Antibody variants against a bacterial DUF2442 protein

The target was a bacterial DUF2442 domain-containing protein. Its site consisted mostly of loops and strands, mixing aromatic and acidic side chains.

Target sequence: MIPATINITAAEQVGDYALRLSFDDGTVQTVDFKPFLSLSRHPAIRAYLEPERFAGFSIEYGELVWGDYDLCFPIADLYRNRLMSDTELEAAA

Starting antibody Fv: VH: EVQLVQSGAEVKKPGASVKVSCKASGYTFTKYPIHWVRQAPGQGLEWIGYIRALFDRITYRRKFQGRVTMTADTSTSTVYMELSSLRSEDTAVYYCARQYRKGAGFAYWGQGTLVTVSS VL: DVQVTQSPSSLSASVGDRVTITCRSSQSNSSPKNIETVSWYLHKPGKAPQLLIYEASKRASGVPDRFSGSGSGTDFTLTISSLQPEDFATYYCQQEFGNTDTFGQGTKVEIK

Here is the predicted structure of the unmutated complex.
Amino acid sequence: MIPATINITAAEQVGDYALRLSFDDGTVQTVDFKPFLSLSRHPAIRAYLEPERFAGFSIEYGELVWGDYDLCFPIADLYRNRLMSDTELEAAA
Amino acid sequence: EVQLVQSGAEVKKPGASVKVSCKASGYTFTKYPIHWVRQAPGQGLEWIGYIRALFDRITYRRKFQGRVTMTADTSTSTVYMELSSLRSEDTAVYYCARQYRKGAGFAYWGQGTLVTVSS
Amino acid sequence: DVQVTQSPSSLSASVGDRVTITCRSSQSNSSPKNIETVSWYLHKPGKAPQLLIYEASKRASGVPDRFSGSGSGTDFTLTISSLQPEDFATYYCQQEFGNTDTFGQGTKVEIK
């Protein structure tokens, strides 16, 4: 069960497109982003297959973010490690 | 031309609540966070919290946890900050500000809303 | 808890003076992007704060060249190379740390 309020406190790149995410309830998830990025039809999302662009992730007030909020995921999907369903991604304008 | 327009001044009694609005325009409202900052008379700037409407991301400074509630109305591009159990030390000018990204600071501010708490 | 302390708390200066304000945090920022998340603001009574410097050293749009920022780790500096009449104000540094922002207590620059 996901806590009503949950935040990411740390993120570490542990693979080409994999991050180890630490949550403020002590949960740790290792999330592989490559399937999501590779299967996307959206060019702005696929751009994150470039290694330097993928490495540009940050934690912004408890949220995993790339760019200027250009690629984000609902925290429930990260917490459950289930990126391949129902994720809405914000593209750069 | 990013603009943030806040609601007008409020006078409240101790123990009441106040809800300040911040209407945003000139950018994709849900994408970028809005921060709330206040300044009490004779005091410095104090960060209260942050809301990003996309995915309902909200963070409060621990001092305000339990007394502050931030909400967003995407249909009107408006963020609200409600502070409850008001005390005289909550008298301050309350500002909303937009952050473009981490590290970029707050380039766009609302005009400020004076909240006065007095008996 | 991260504390951000500005120095001095106030100063008196004349038009044309060089002014230096320091900002020290109790902990350094450990950003995954190696970005110094320090910003500087000018604030006058009755007006919203105005962003001067972000990422420690980058000047915000429309900010005159006389404003510059420097520093790293826990120690940061705002410099006004030649103080102008419109520069008499209170200056704040801000550091983004973890899930919160912290402002310094402010530095009031007064005309003398």

Antibody residues carry H: for the heavy chain or L: for the light chain, target residues have no prefix, and numbering is sequential along each chain. All structures and binding effects here were inferred by computation, not observed.

At the start, both antibody chains surrounded Y61, while heavy-chain loops met Y69, the patch from C72 to P74, and the acidic E60, E63, D68 and D70. Each candidate was made from, and compared with, the baseline, meaning the best design up to that point.

Candidate 1. The changes were H:K31I/H:F55Y. In CDR-H1, H:K31 lay against Y69 and formed a salt bridge with D70; in CDR-H2, H:F55 covered C72, F73 and P74. For this pair, predicted binding was lower, and the baseline stayed. The complex could not be modelled reliably. Isoleucine cannot form a salt bridge, which offered one explanation, but this candidate did not separate the two changes.

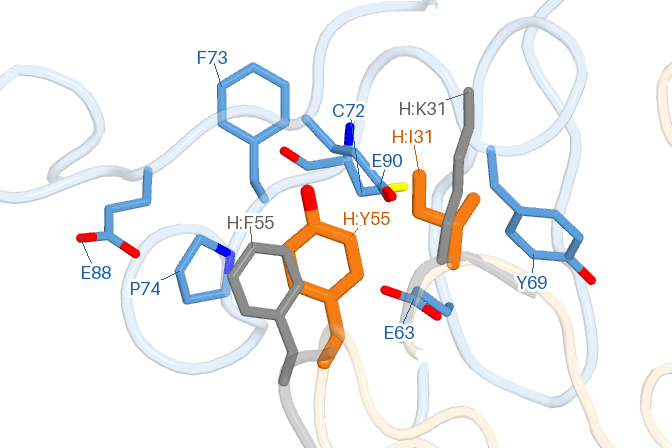
H:K31I/H:F55Y overlaid on the baseline pose near Y69, C72, F73 and P74, with old side chains gray, new ones orange and target residues blue. The close-ups each come from a single predicted structure, whose polar contacts are dashed; some don't hold up in repeat predictions, and the text doesn't count them.

Candidate 2. Consider L:K58T, at a CDR-L2 lysine with no consistent target contact. It made little difference to predicted binding and was not kept. Threonine made no lasting contact either, so the position probably lay outside the interface.

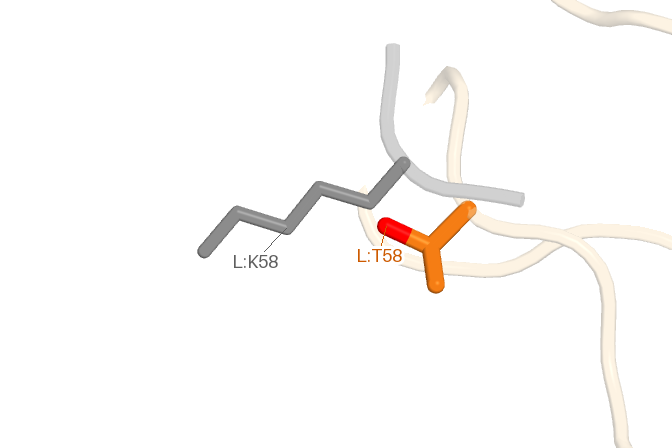
L:K58T, with no target residue near enough to draw.

Candidate 3. H:Y50F removed the hydroxyl from a CDR-H2 ring resting against Y61. Should this change be made, recognition was expected to continue about unaltered, so tyrosine stayed. Phenylalanine still met Y61, which gained a hydrogen bond and packing from H:Q99 and lost contact with H:W47. The ring apparently sufficed here.

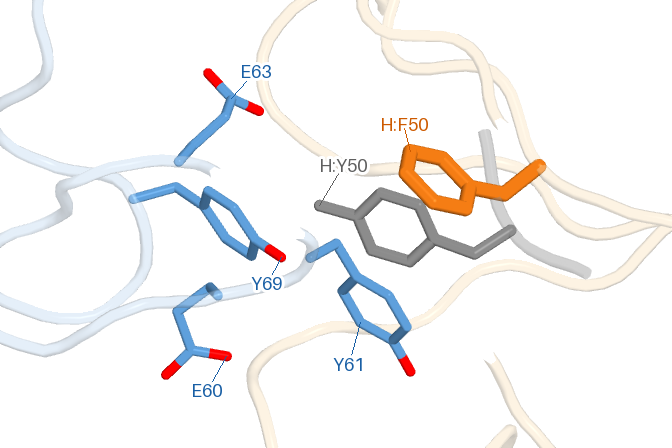
H:Y50F among E60, Y61, E63 and Y69.

Candidate 4. L:T100I/L:D101M altered neighbours in CDR-L3. L:T100 only grazed Y61, whereas L:D101 lay against it and made a hydrogen bond to it. The predicted consequence for complex formation was a loss, and both changes were dropped. No dependable structure emerged. Methionine is a poor hydrogen-bond partner, so Y61 may have lost that bond, although either change could have contributed.

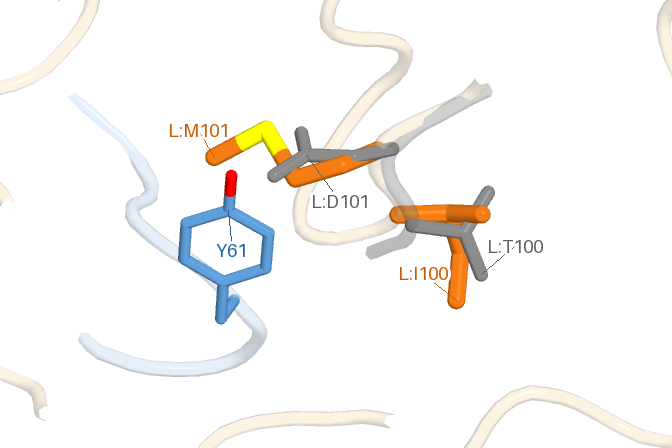
L:T100I/L:D101M overlaid on the baseline pose beside Y61.

Candidate 5. H:K31H replaced the lysine that touched Y69 and paired with D70. For this change, computed binding was lower, and lysine was retained. The new contacts were uncertain. Histidine is shorter and mostly uncharged at neutral pH, so a weakened attraction to D70 would fit both this result and the earlier isoleucine variant.

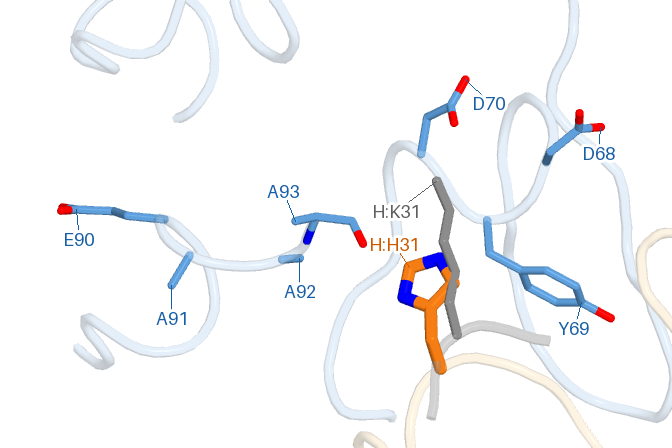
H:K31H with D68, Y69, D70 and the target's tail from E90 to A93.

Candidate 6. Take L:N99D, at a CDR-L3 asparagine that contacted Y61 and hydrogen-bonded to the backbone of G62. It hurt predicted binding and was set aside. The model gave no trustworthy arrangement of the complex. Aspartate has a similar shape, but it lacks the amide's hydrogen-bond donor and brings negative charge to an acidic site, and either difference might have mattered.

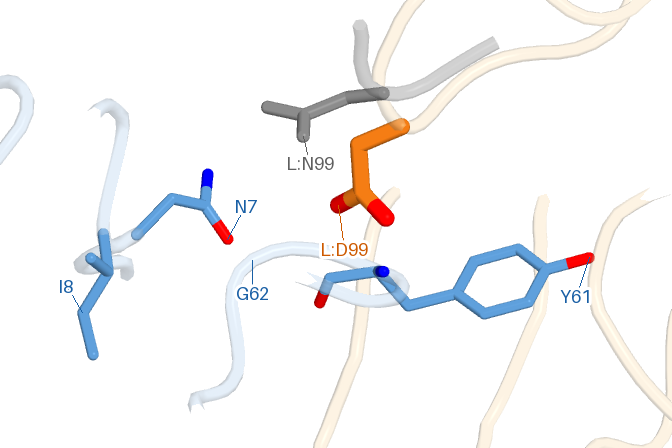
L:N99D near N7, I8, Y61 and G62.

Candidate 7. H:L54R replaced a CDR-H2 leucine that had no regular partner on the target. With this change, recognition was expected to improve, and the candidate became the baseline. Arginine reached A91 in the target's tail. The benefit could have come from that contact, from added positive charge near an acidic surface, or from replacing an unused hydrophobic side chain with a polar one.

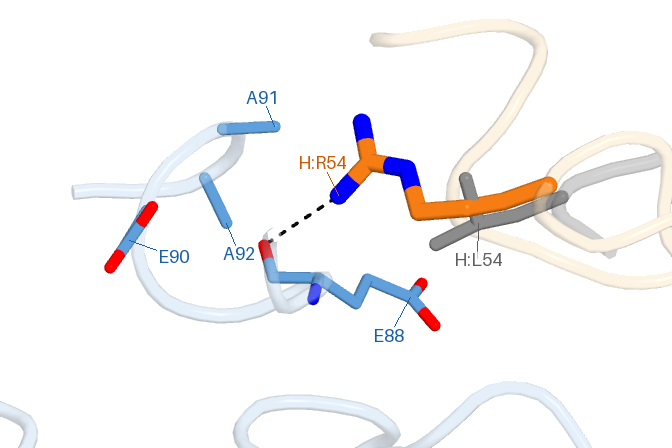
H:L54R beside E88, E90, A91 and A92.

Candidate 8. H:F55Y was made alone, at a ring now touching T87 as well as C72, F73 and P74. The computed effect on complex formation was negligible, and phenylalanine stayed. Tyrosine kept the contacts from C72 to P74 but not T87, and H:R54 lost A91. The patch seemed to accept either ring. This pointed toward H:K31I as the liability in candidate 1, although the baselines differed.

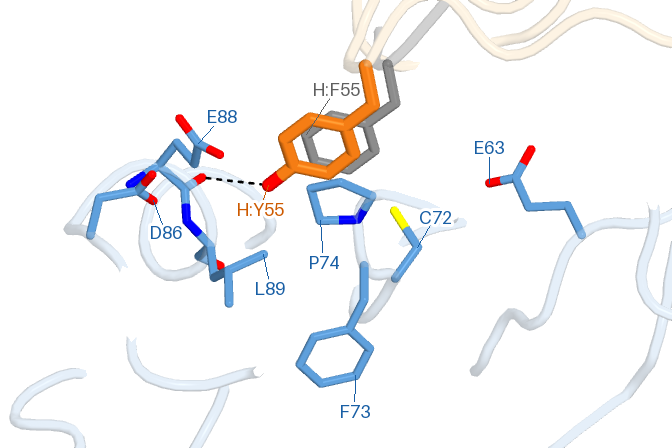
H:F55Y with E63, C72, F73, P74 and nearby tail residues.

Candidate 9. H:R54S removed the arginine lying against A91. For this change, predicted binding held about steady, and arginine was carried forward. Serine had no persistent target contact. Neither the A91 contact nor the charge therefore seemed essential, and the gain in candidate 7 may have come mainly from exchanging leucine for something polar.

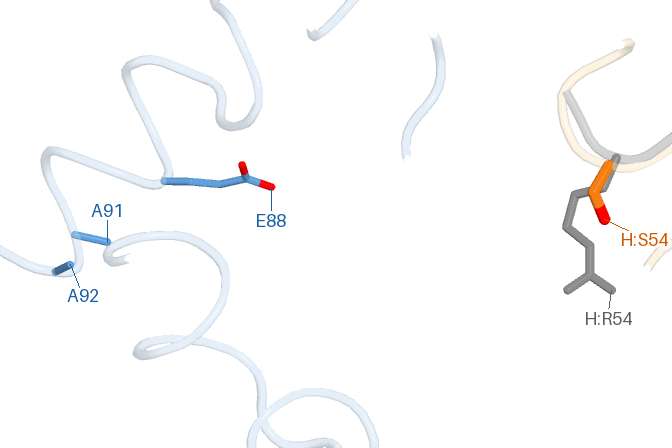
H:R54S near E88, A91 and A92.

Candidate 10. Consider L:N34V, at a CDR-L1 asparagine that did not consistently reach the target. It helped predicted binding and entered the baseline. Valine settled against I59, a strand residue, and this hydrophobic pairing plausibly explained the gain. Other contacts shifted too: H:K31 gained a salt bridge and packing with D68 and a hydrogen bond to its backbone, while H:R101 lost its packing there. Y61 lost contact with H:W47 and its backbone hydrogen bond with H:T59.

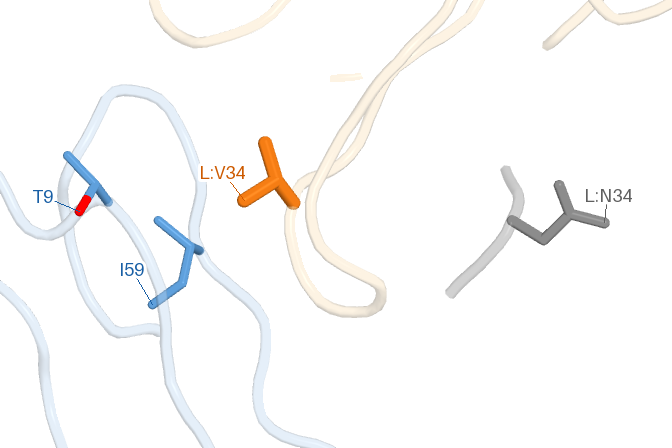
L:N34V near T9 and I59, with the previous antibody overlaid on the candidate's pose.

Candidate 11. H:F55L put a branched aliphatic side chain in place of the ring covering C72, F73 and P74. Should this change be made, recognition was expected to deteriorate sharply, so it was rejected. The antibody could not be placed with confidence. Since tyrosine had been tolerated, the patch probably needed a broad aromatic face, which can stack against proline and phenylalanine in a way leucine cannot.

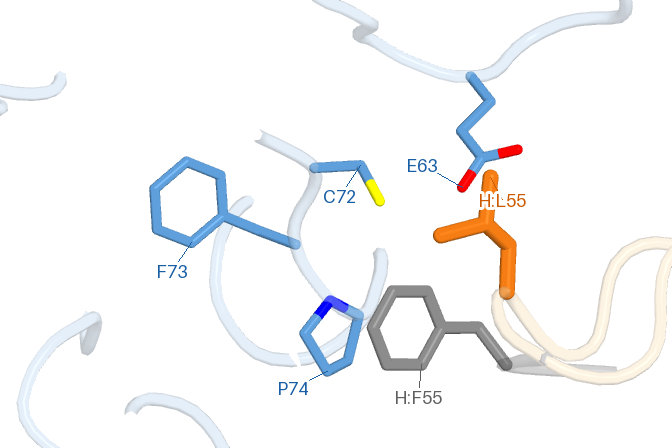
H:F55L overlaid on the baseline pose with E63, C72, F73 and P74.

Candidate 12. L:K33L changed a CDR-L1 lysine that, in this baseline, hydrogen-bonded to the backbone of A55, lay along F57 and shared a backbone-to-backbone hydrogen bond with I59. The modelled consequence for complex formation was a loss, and lysine stayed. Leucine kept only the F57 contact, and several heavy-chain contacts rearranged around Y61, E63, D68 and Y69. Leucine seemingly imitated lysine's hydrocarbon stem but could not replace its hydrogen-bonding tip.

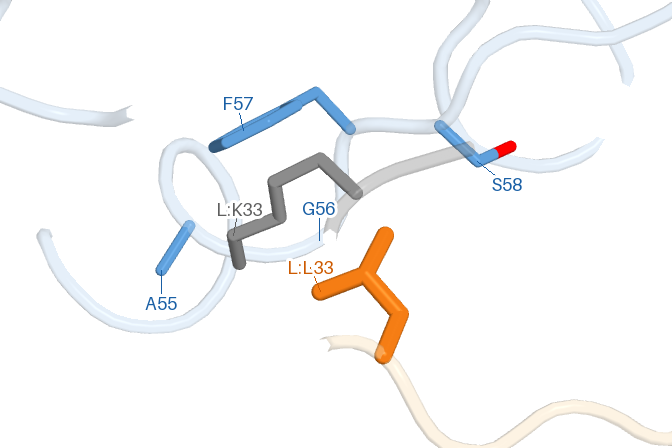
L:K33L beside A55, G56, F57 and S58, with the baseline antibody overlaid on the candidate's pose.

Candidate 13. L:K33I replaced the same lysine, the partner of A55, F57 and I59. For this change, predicted binding was lower, and the baseline stood. Isoleucine held no stable contact. In addition, L:V34 lost I59, L:I35 lost its packing with S58, and H:Y50 lost a hydrogen bond to the backbone of Y61. Together, the two substitutions suggested that lysine helped anchor CDR-L1 beside the target strand.

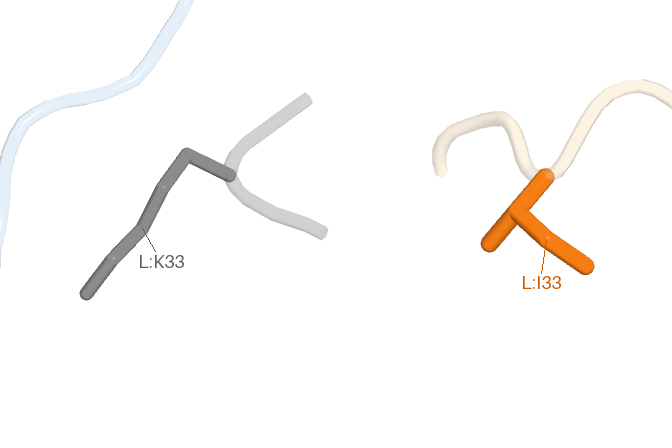
L:K33I, with the baseline antibody overlaid on the candidate's pose and no target residue near enough to draw.

Candidate 14. Take H:Y100L/L:S31N. In CDR-H3, H:Y100 leaned on D68 and hydrogen-bonded to it; in CDR-L1, L:S31 only brushed T9 and A10. The pair helped predicted binding and became part of the baseline. Leucine had no consistent contact, and asparagine just skimmed A10 and A11. Elsewhere, H:R52 reached C72, H:Q99 traded its hydrogen bond to Y61 for bonds to E60 and Y69, and H:K31 lost its packing and salt bridge with D68. The new side chains' contacts did not explain the gain. The wider rearrangement may have contributed, but neither change could be credited alone.

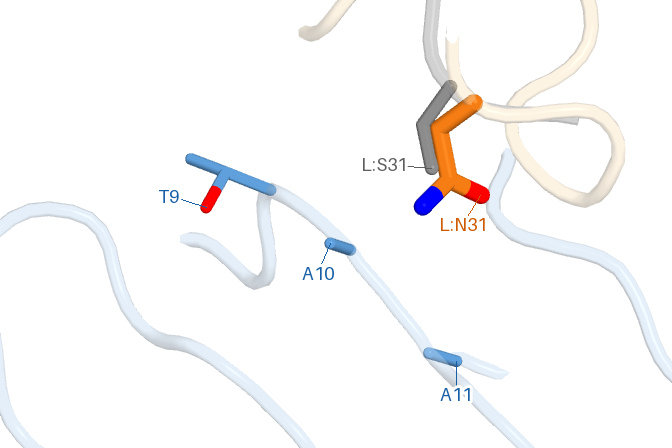
L:S31N near T9, A10 and A11.

Candidate 15. L:T100I was made alone, at the threonine that grazed Y61. With this change, recognition was expected to continue much as before, and threonine stayed. Isoleucine touched Y61 just as lightly. This tolerance made L:D101M the likelier cause of the loss in candidate 4, although that change was never tested alone and the baseline had since changed.

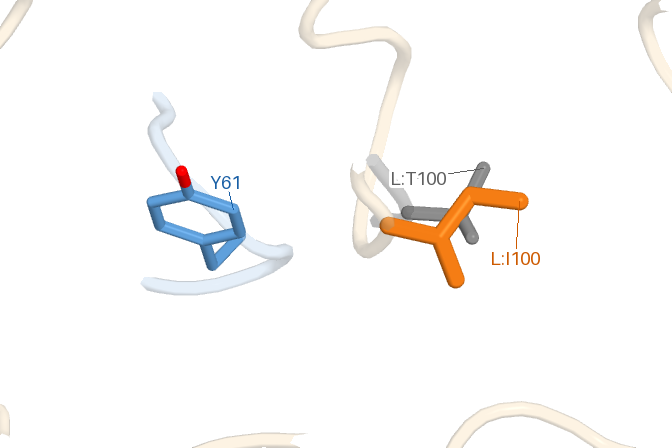
L:T100I beside Y61.

The best design overall was candidate 14, which carried H:L54R/H:Y100L/L:S31N/L:N34V. Its predicted binding was far better than that of the starting antibody, and its interface was modelled with confidence.

Final antibody Fv: VH: EVQLVQSGAEVKKPGASVKVSCKASGYTFTKYPIHWVRQAPGQGLEWIGYIRARFDRITYRRKFQGRVTMTADTSTSTVYMELSSLRSEDTAVYYCARQLRKGAGFAYWGQGTLVTVSS VL: DVQVTQSPSSLSASVGDRVTITCRSSQSNSNPKVIETVSWYLHKPGKAPQLLIYEASKRASGVPDRFSGSGSGTDFTLTISSLQPEDFATYYCQQEFGNTDTFGQGTKVEIK

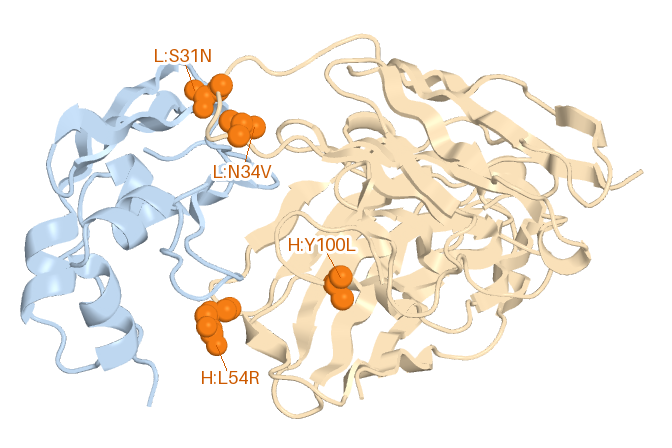
The whole final complex, with the target pale blue, the antibody pale orange and side chains differing from the start as orange spheres.

For this target, the predictions favored an aromatic ring at H:55 over C72, F73 and P74, lysine at H:31 beside Y69 and D70, lysine at L:33 reaching A55 and F57, and a small hydrophobic side chain, valine, at L:34 against I59. Around Y61 they favored a neutral amide at L:99 and probably a hydrogen-bond acceptor such as aspartate at L:101, with either tyrosine or phenylalanine at H:50. H:R52 and H:R57 also supported the modelled interface around E63, though neither was varied.

A polar residue appeared preferable at H:54, H:Y100L/L:S31N was supported only as a pair, and L:58 and L:100 tolerated the changes tried. The predictions argued most strongly against replacing the H:55 ring with leucine. They also disfavored giving up the charge at H:31, placing aliphatic residues at L:33, and adding an acid at L:99.